Designing a nanobody against the putative mRNA interferase YoeB

The target was the putative mRNA interferase YoeB from Bacteroidota, with this sequence: MYNIDFTSYALEDLAKLKKSEPKAFKKVTKLIEELRTHPEMGTGHPKPLGSNRVGEWSRKITDKHRLIYTIDNEQIIVLVISAYGHYDDK

The starting nanobody, numbered sequentially along its chain, was: EVQLVESGGGLVQPGRSLTLSCAASGFTSSIKSMGWYRQAPGKQRELVAAIEKNFAYDADSVKGRFTISRDNAKNSIYLQMNSLRPEDTALYYCAAATNKDKPFDYWGQGTQVTVSS

Predicted structure:
Amino acid sequence: MYNIDFTSYALEDLAKLKKSEPKAFKKVTKLIEELRTHPEMGTGHPKPLGSNRVGEWSRKITDKHRLIYTIDNEQIIVLVISAYGHYDDK
Amino acid sequence: EVQLVESGGGLVQPGRSLTLSCAASGFTSSIKSMGWYRQAPGKQRELVAAIEKNFAYDADSVKGRFTISRDNAKNSIYLQMNSLRPEDTALYYCAAATNKDKPFDYWGQGTQVTVSS
């Protein structure tokens, strides 16, 4: 089981989703629950990112929003970095 | 250089309310956000609520039963916990972040909340 940590930016993103996009907030809540047990597989098409984001992972919240996180398998920690908007993966 | 001290935990019956407090001291001007986590025995810790300058967030797991608030004059945050259930039994931690792009870097020692008949 992984401990889930959040950046302040991620918490701001979650608050925005909860306030203005309740369906997206429900989805991201479910994705975060999955990160506790299987951060590399599950819903939202989890995938590792490349280029200048090596070590980061992405899951789809909606067409507009992605969940970005890192996985530390030695400390058994997932850090949620952001949860609002779409990165440009190039 | 930031210290966090929780208080207000205790033993309460299901359906009752409890207010937790967390006082920050030291270099409190560096704090960007504060929050409450909880950890039940044998479980992973989970974020319960967090607060920044202009907004507050509460996790879906508490379903609007908990409300975080802040008193800047006292450098304190509070967690109002209503309609308490046995599954809310946990050690509740106050945490603070001094950098917005990193995890919480200061933590209190925790205050125990036990919800039992």

All structures and effects on binding were predicted by computer rather than measured.

The first variant, A59→K in the binder's CDR2, was predicted to bind worse than the starting design. A59 had only grazed target K18, whereas the lysine lay near target R36, and binder R45 lost its packing against target N3. Repulsion between the positive side chains may explain the loss. The starting design remained the template, the best design so far, on which each new variant was built and against which it was judged.

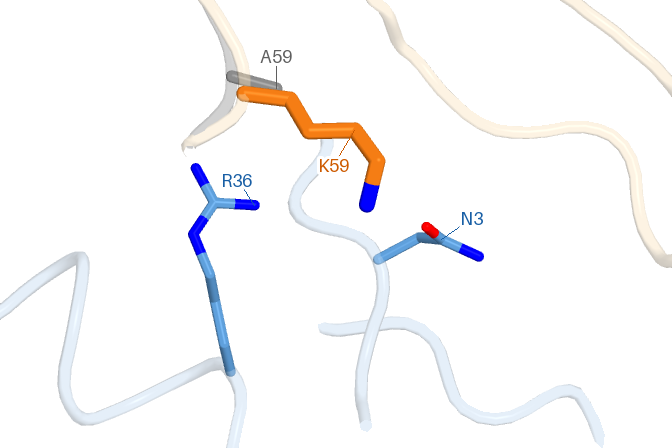
A59→K with target N3 and R36, the old binder laid onto the new pose (old side chain gray, new one orange, target residues blue). These views use one predicted model apiece and draw its polar contacts as dashes; the text goes by what most predictions agree on, which may be fewer bonds.

S33→N + P103→E also gave a predicted loss. In CDR1, N33 kept the serine's hydrogen bond to target S8 and added packing against target S8 and L11. In CDR3, E103 rested on target L79, as the proline had, but brought a negative charge close to target D5. That repulsion is a plausible cause, although the binder also shifted and neither change was tested alone.

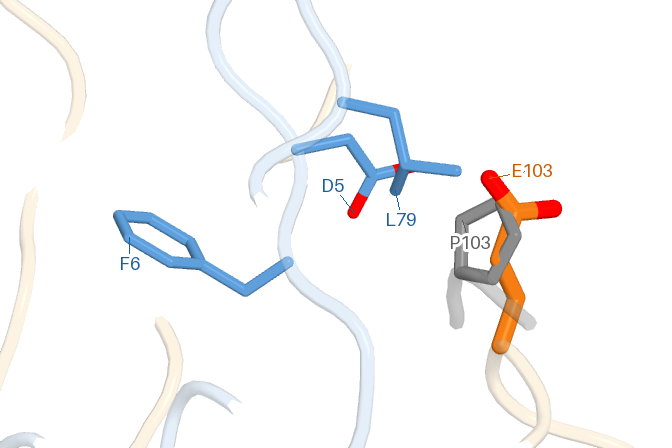
P103→E with target D5, F6 and L79.

With A56→P in CDR2, the nanobody was expected to be a weaker binder. The alanine had made only glancing contact with target A15, and the proline variant could not be placed reliably on the target. Proline restricts the backbone and lacks an amide hydrogen, so it may have disturbed the shape of CDR2.

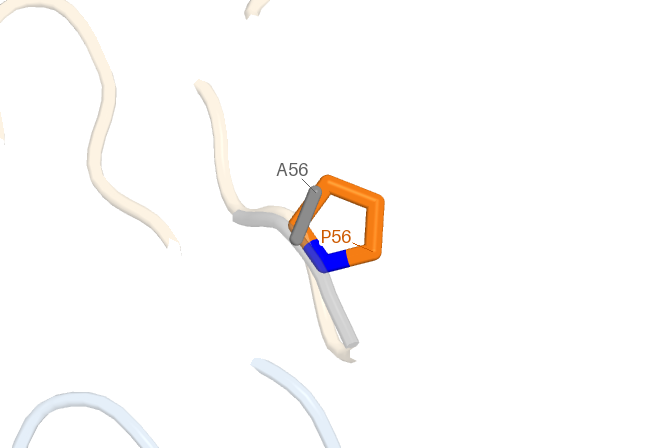
A56→P, with no target residue near enough to draw.

A56→V + P103→S left predicted binding about the same. V56 made no consistent contact, and S103 replaced the proline's packing on target L79 with light touches on target F6, T7 and L79. The binder shifted, gaining a hydrogen bond from its Y37 to target D5 while losing contacts with target M1 and N3. These effects may have offset one another, and the template was kept.

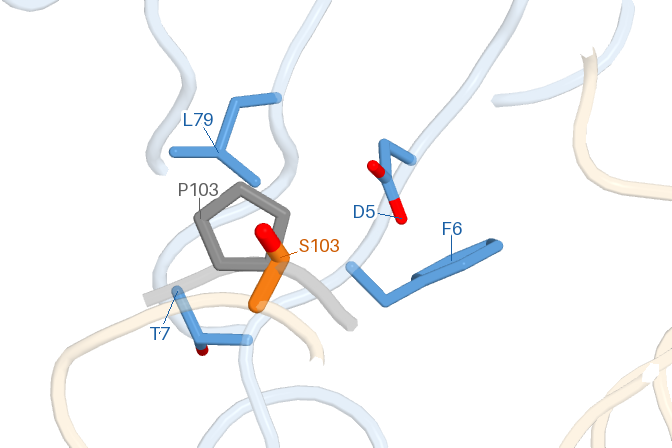
P103→S with target D5, F6, T7 and L79.

The CDR3 pair N99→S + D101→H made no appreciable difference to the prediction and was not adopted. Binder position 99 only brushed target S8 with either side chain. D101 had leaned against target Y9, while H101 just skimmed target T7 and Y9, suggesting that the aspartate's packing contributed little.

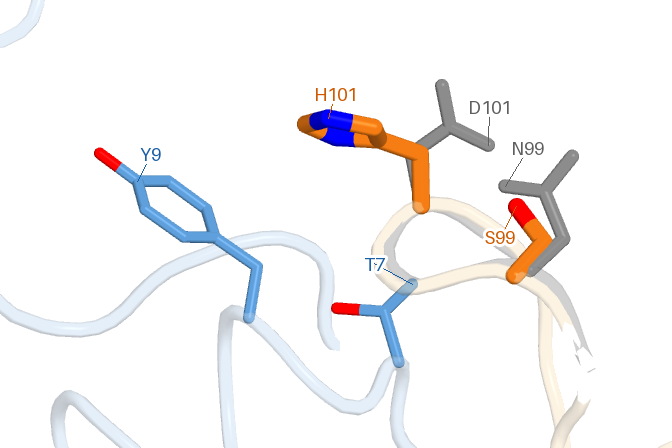
N99→S + D101→H with target T7 and Y9.

E52→K in CDR2 produced a large predicted loss. Binder E52 sat close to target E12, so reversing its charge might have turned repulsion into attraction. Instead, the model found no dependable arrangement for the complex, leaving no contacts to explain the result. A nearby opposite charge was not enough to make lysine suitable here.

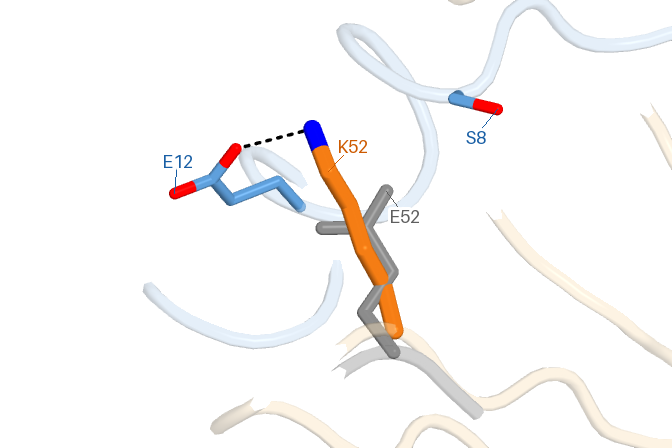
E52→K with target S8 and E12.

The variant F55→H, also in CDR2, was predicted to bind worse. The phenylalanine had covered L11, E12 and A15 on a target helix, but the histidine packed only against A15. Binder D58 also lost its backbone hydrogen bond to target K18. The smaller, more polar ring was probably a poorer match for this largely nonpolar patch.

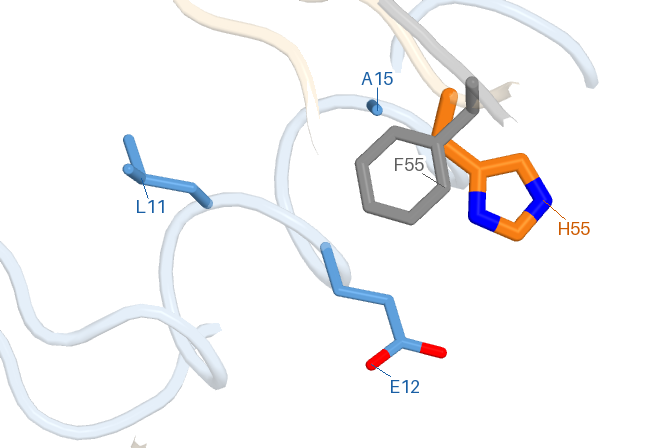
F55→H with target L11, E12 and A15.

Y57→W in CDR2 produced a large predicted gain and became the template. The tyrosine had lain against target L14, A15 and F25, all in helices, whereas the tryptophan packed against F6 on a target strand. The binder shifted as well. Its framework residue Y37 now packed against and hydrogen-bonded to target D5, its Q44 exchanged a hydrogen bond to the backbone of target M1 for one to that of Q75, and its R45 stopped packing on target N3. Similar shifts had appeared earlier without a gain, so the fit of the larger indole ring against a hydrophobic surface was probably what mattered.

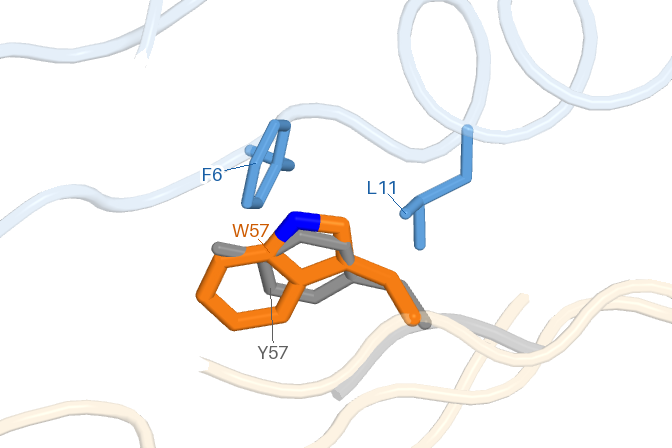
Y57→W with target F6 and L11, the old binder laid onto the new pose.

On this template, P103→L was expected to make a much weaker binder. The leucine retained the proline's contact with target L79 and also pressed against target D5, while binder W57 gained packing on target I4. The added contacts do not readily explain the loss, though a branched, nonpolar side chain could have shielded the aspartate from water without offering it a hydrogen bond.

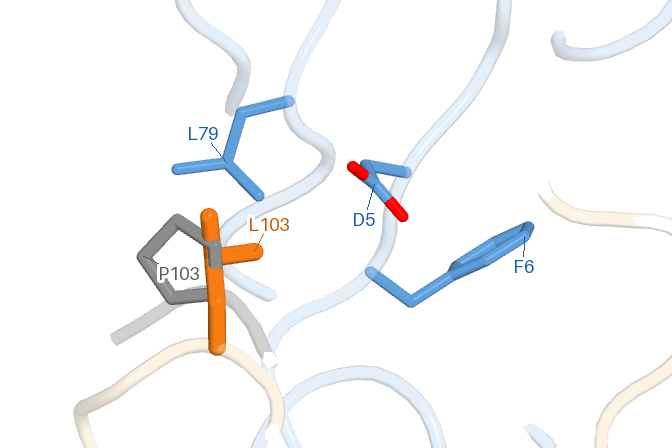
P103→L with target D5, F6 and L79.

A predicted loss followed from K102→H in CDR3. Both lysine and histidine made only marginal contact with target T7 and S8, so the contacts did not account for the difference.

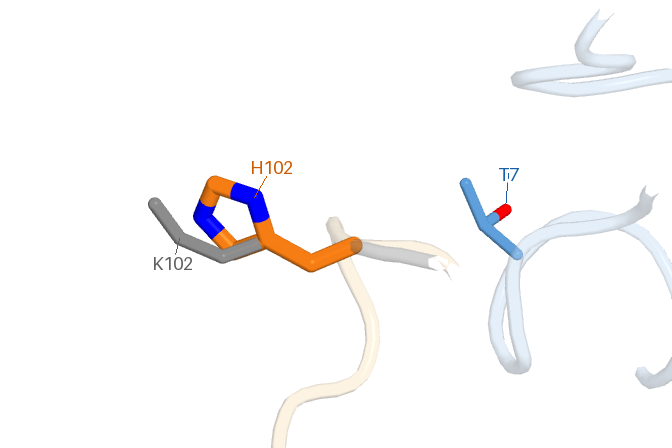
K102→H with target T7.

F104→P in CDR3 was predicted to bind better and was carried forward. F104 had no consistent target contact in the template, and the proline only grazed target D5. Elsewhere, however, binder W57 gained packing against target L14, F25 and T29. The benefit may therefore have been indirect, with a smaller, more rigid residue in CDR3 letting the tryptophan settle more fully against the target.

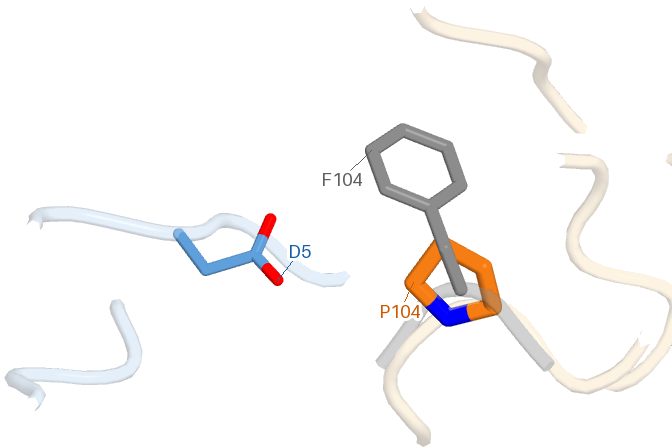
F104→P with target D5.

K100→F in CDR3 was predicted to bind far worse than the new template. The lysine had packed against target Y9, and its backbone had hydrogen-bonded to the backbone of target S8 and Y9. The phenylalanine variant had no trustworthy placement. A bulky ring may have been hard to accommodate where the two main chains came so close.

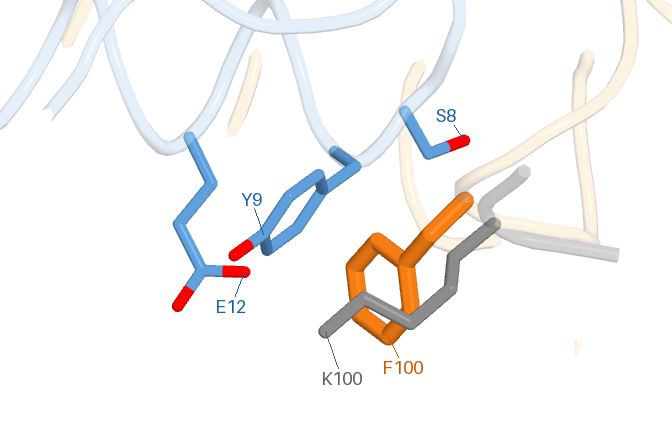
K100→F with target S8, Y9 and E12.

Combining D101→H + P103→N led to a large predicted loss. In the template, D101 lightly touched target T7 and Y9, and P103 rested on target L79, but the variant's position was too uncertain to assign contacts. H101 had been tolerated in an earlier pair, which casts some suspicion on N103, although the template had since changed and neither change was isolated.

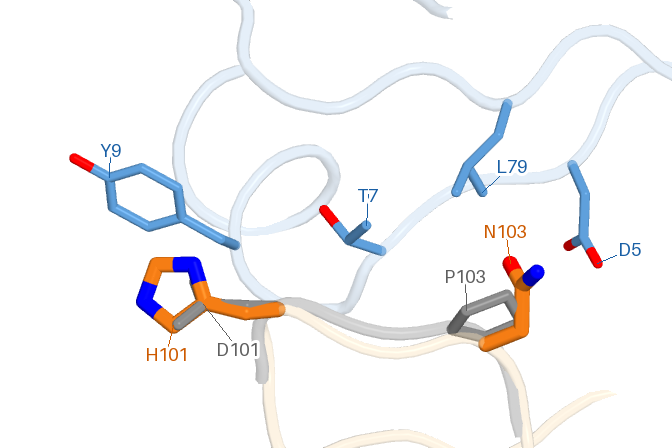
D101→H + P103→N with target D5, T7, Y9 and L79, the variant laid onto the earlier design's pose.

The variant A50→E + K100→L was expected to be a far weaker binder. A50 in CDR2 had packed against target L11, and binder K100 had paired with the backbone of target S8 and Y9. No reliable complex emerged after the changes. Forcing a charged glutamate against a leucine could be costly, but replacing the lysine may also have contributed.

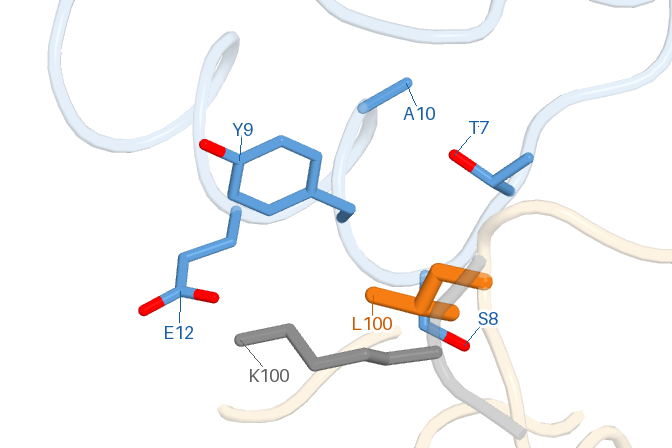
K100→L with target T7, S8, Y9, A10 and E12, the variant laid onto the earlier design's pose.

E52→L + N54→D gave a predicted gain, and both CDR2 changes entered the template. E52 had packed against target L11 and E12 while holding its negative charge near that of E12. The leucine kept this packing, extended it to target S8 and removed the repulsion. Binder position 54 had no lasting contact before or after. Leucine was thus the likelier contributor, though it was not tested alone. Together with the lysine result, this suggested that the site suited an uncharged side chain.

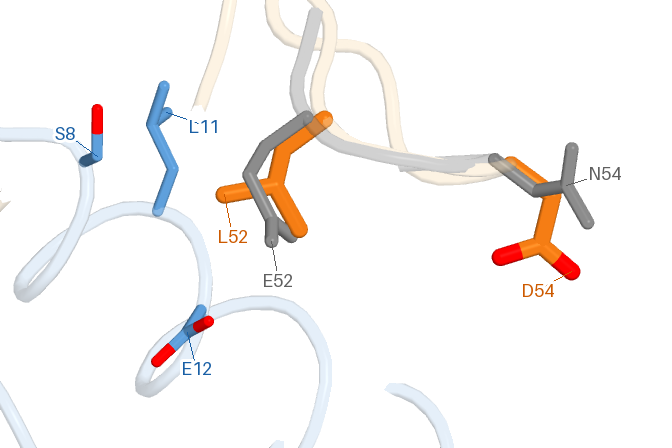
E52→L + N54→D with target S8, L11 and E12.

Predicted binding was essentially unchanged by P103→Q, so the template kept its proline. The glutamine preserved the packing on target L79 and added a hydrogen bond to target D5. Unlike leucine, it offered the aspartate a polar partner, but the cost of ordering a flexible side chain may have cancelled any benefit.

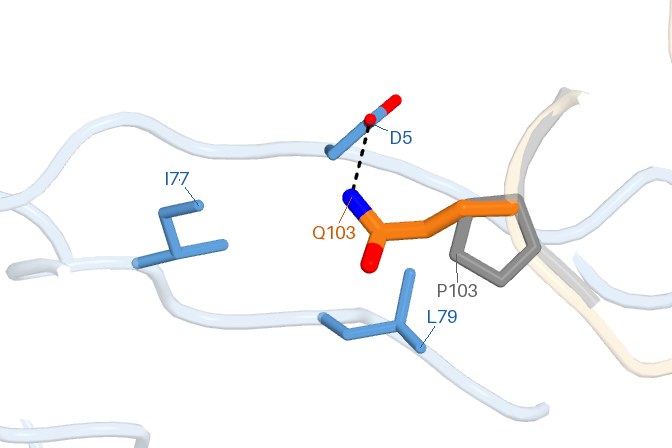
P103→Q with target D5, I77 and L79.

D101→E was predicted to bind about as well as the template and was not retained. The aspartate had brushed target T7 and Y9, and the glutamate brushed only T7. Lengthening a side chain at the edge of the interface, with its charge intact, apparently mattered little.

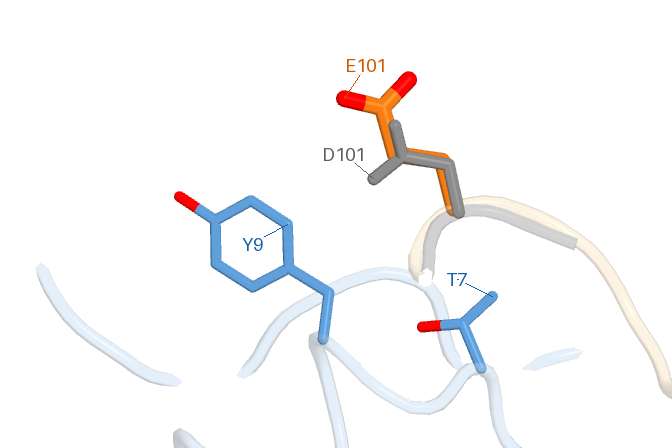
D101→E with target T7 and Y9.

L52→Y + D58→Y brought neither a predicted gain nor a loss, and the template stood. Y52 packed against target L11 and E12 but gave up the leucine's packing on target S8. Binder position 58 made no persistent contact with either side chain. The result was consistent with position 52 accepting uncharged residues of different shapes.

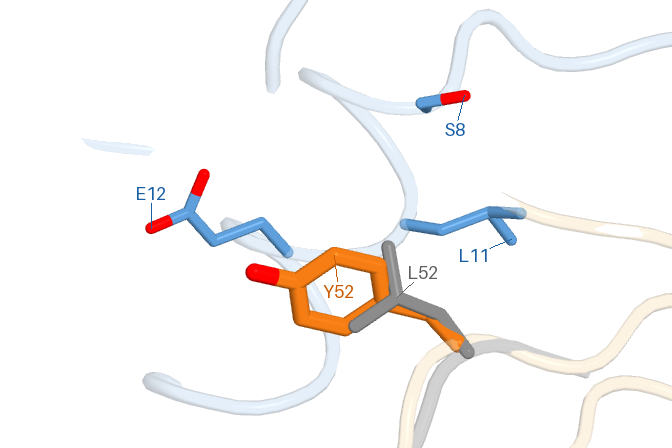
L52→Y with target S8, L11 and E12.

With L52→Y + K100→L, the nanobody was predicted to bind worse. Y52 packed against target S8, L11 and E12, as the leucine had, and L100 preserved the backbone hydrogen bonding to target S8 and Y9, so the contacts offered no explanation. Because Y52 had been tolerated in the previous pair and every variant lacking K100 showed a predicted loss, replacing the lysine was the more likely cause.

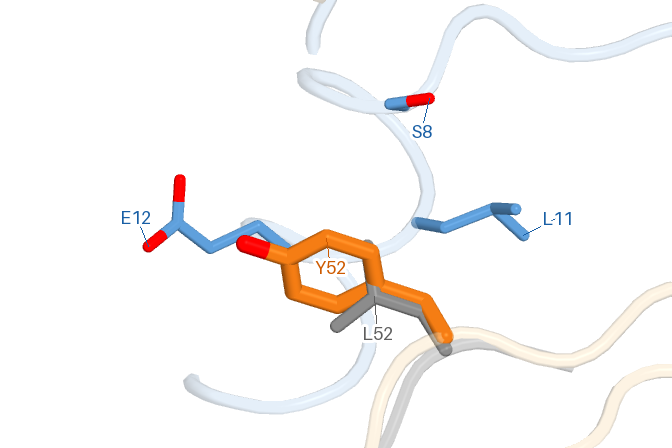
L52→Y with target S8, L11 and E12.

The best design overall carried E52→L + N54→D + Y57→W + F104→P. It was predicted to bind far better than the starting nanobody, and its interface was modelled with confidence.

Its sequence was: EVQLVESGGGLVQPGRSLTLSCAASGFTSSIKSMGWYRQAPGKQRELVAAILKDFAWDADSVKGRFTISRDNAKNSIYLQMNSLRPEDTALYYCAAATNKDKPPDYWGQGTQVTVSS

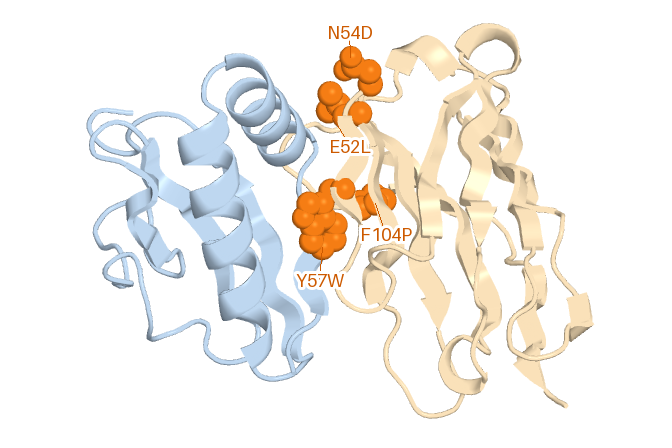
The final complex, with the target pale blue, the binder pale orange and the side chains that differ from the start as orange spheres.

Against this target, the predictions favored a binder whose CDR2 covered a hydrophobic surface with aromatic and other nonpolar side chains. Tryptophan at position 57 gave the largest predicted gain and, in the final complex, lay against target F6 and I32. Phenylalanine at 55 spread across target L11, L14, A15, K18 and F25. The small A50 and an uncharged residue at 52 both met target L11, while framework L47 met target F6.

Hydrogen bonds surrounded this core, linking binder S33 to target S8, binder Y37 to target D5, and binder Q44 to the backbone of target Q75. In CDR3, the predictions favored lysine at 100, with its backbone paired to target S8 and Y9, proline or glutamine at 103 against target L79, and proline at 104. They disfavored lysine at binder positions 52 and 59, histidine at 55 and 102, proline at 56, leucine at 103 and phenylalanine at 100. Less certainly, because these changes came in pairs, they also argued against glutamate at 50, leucine at 100, and glutamate or asparagine at 103.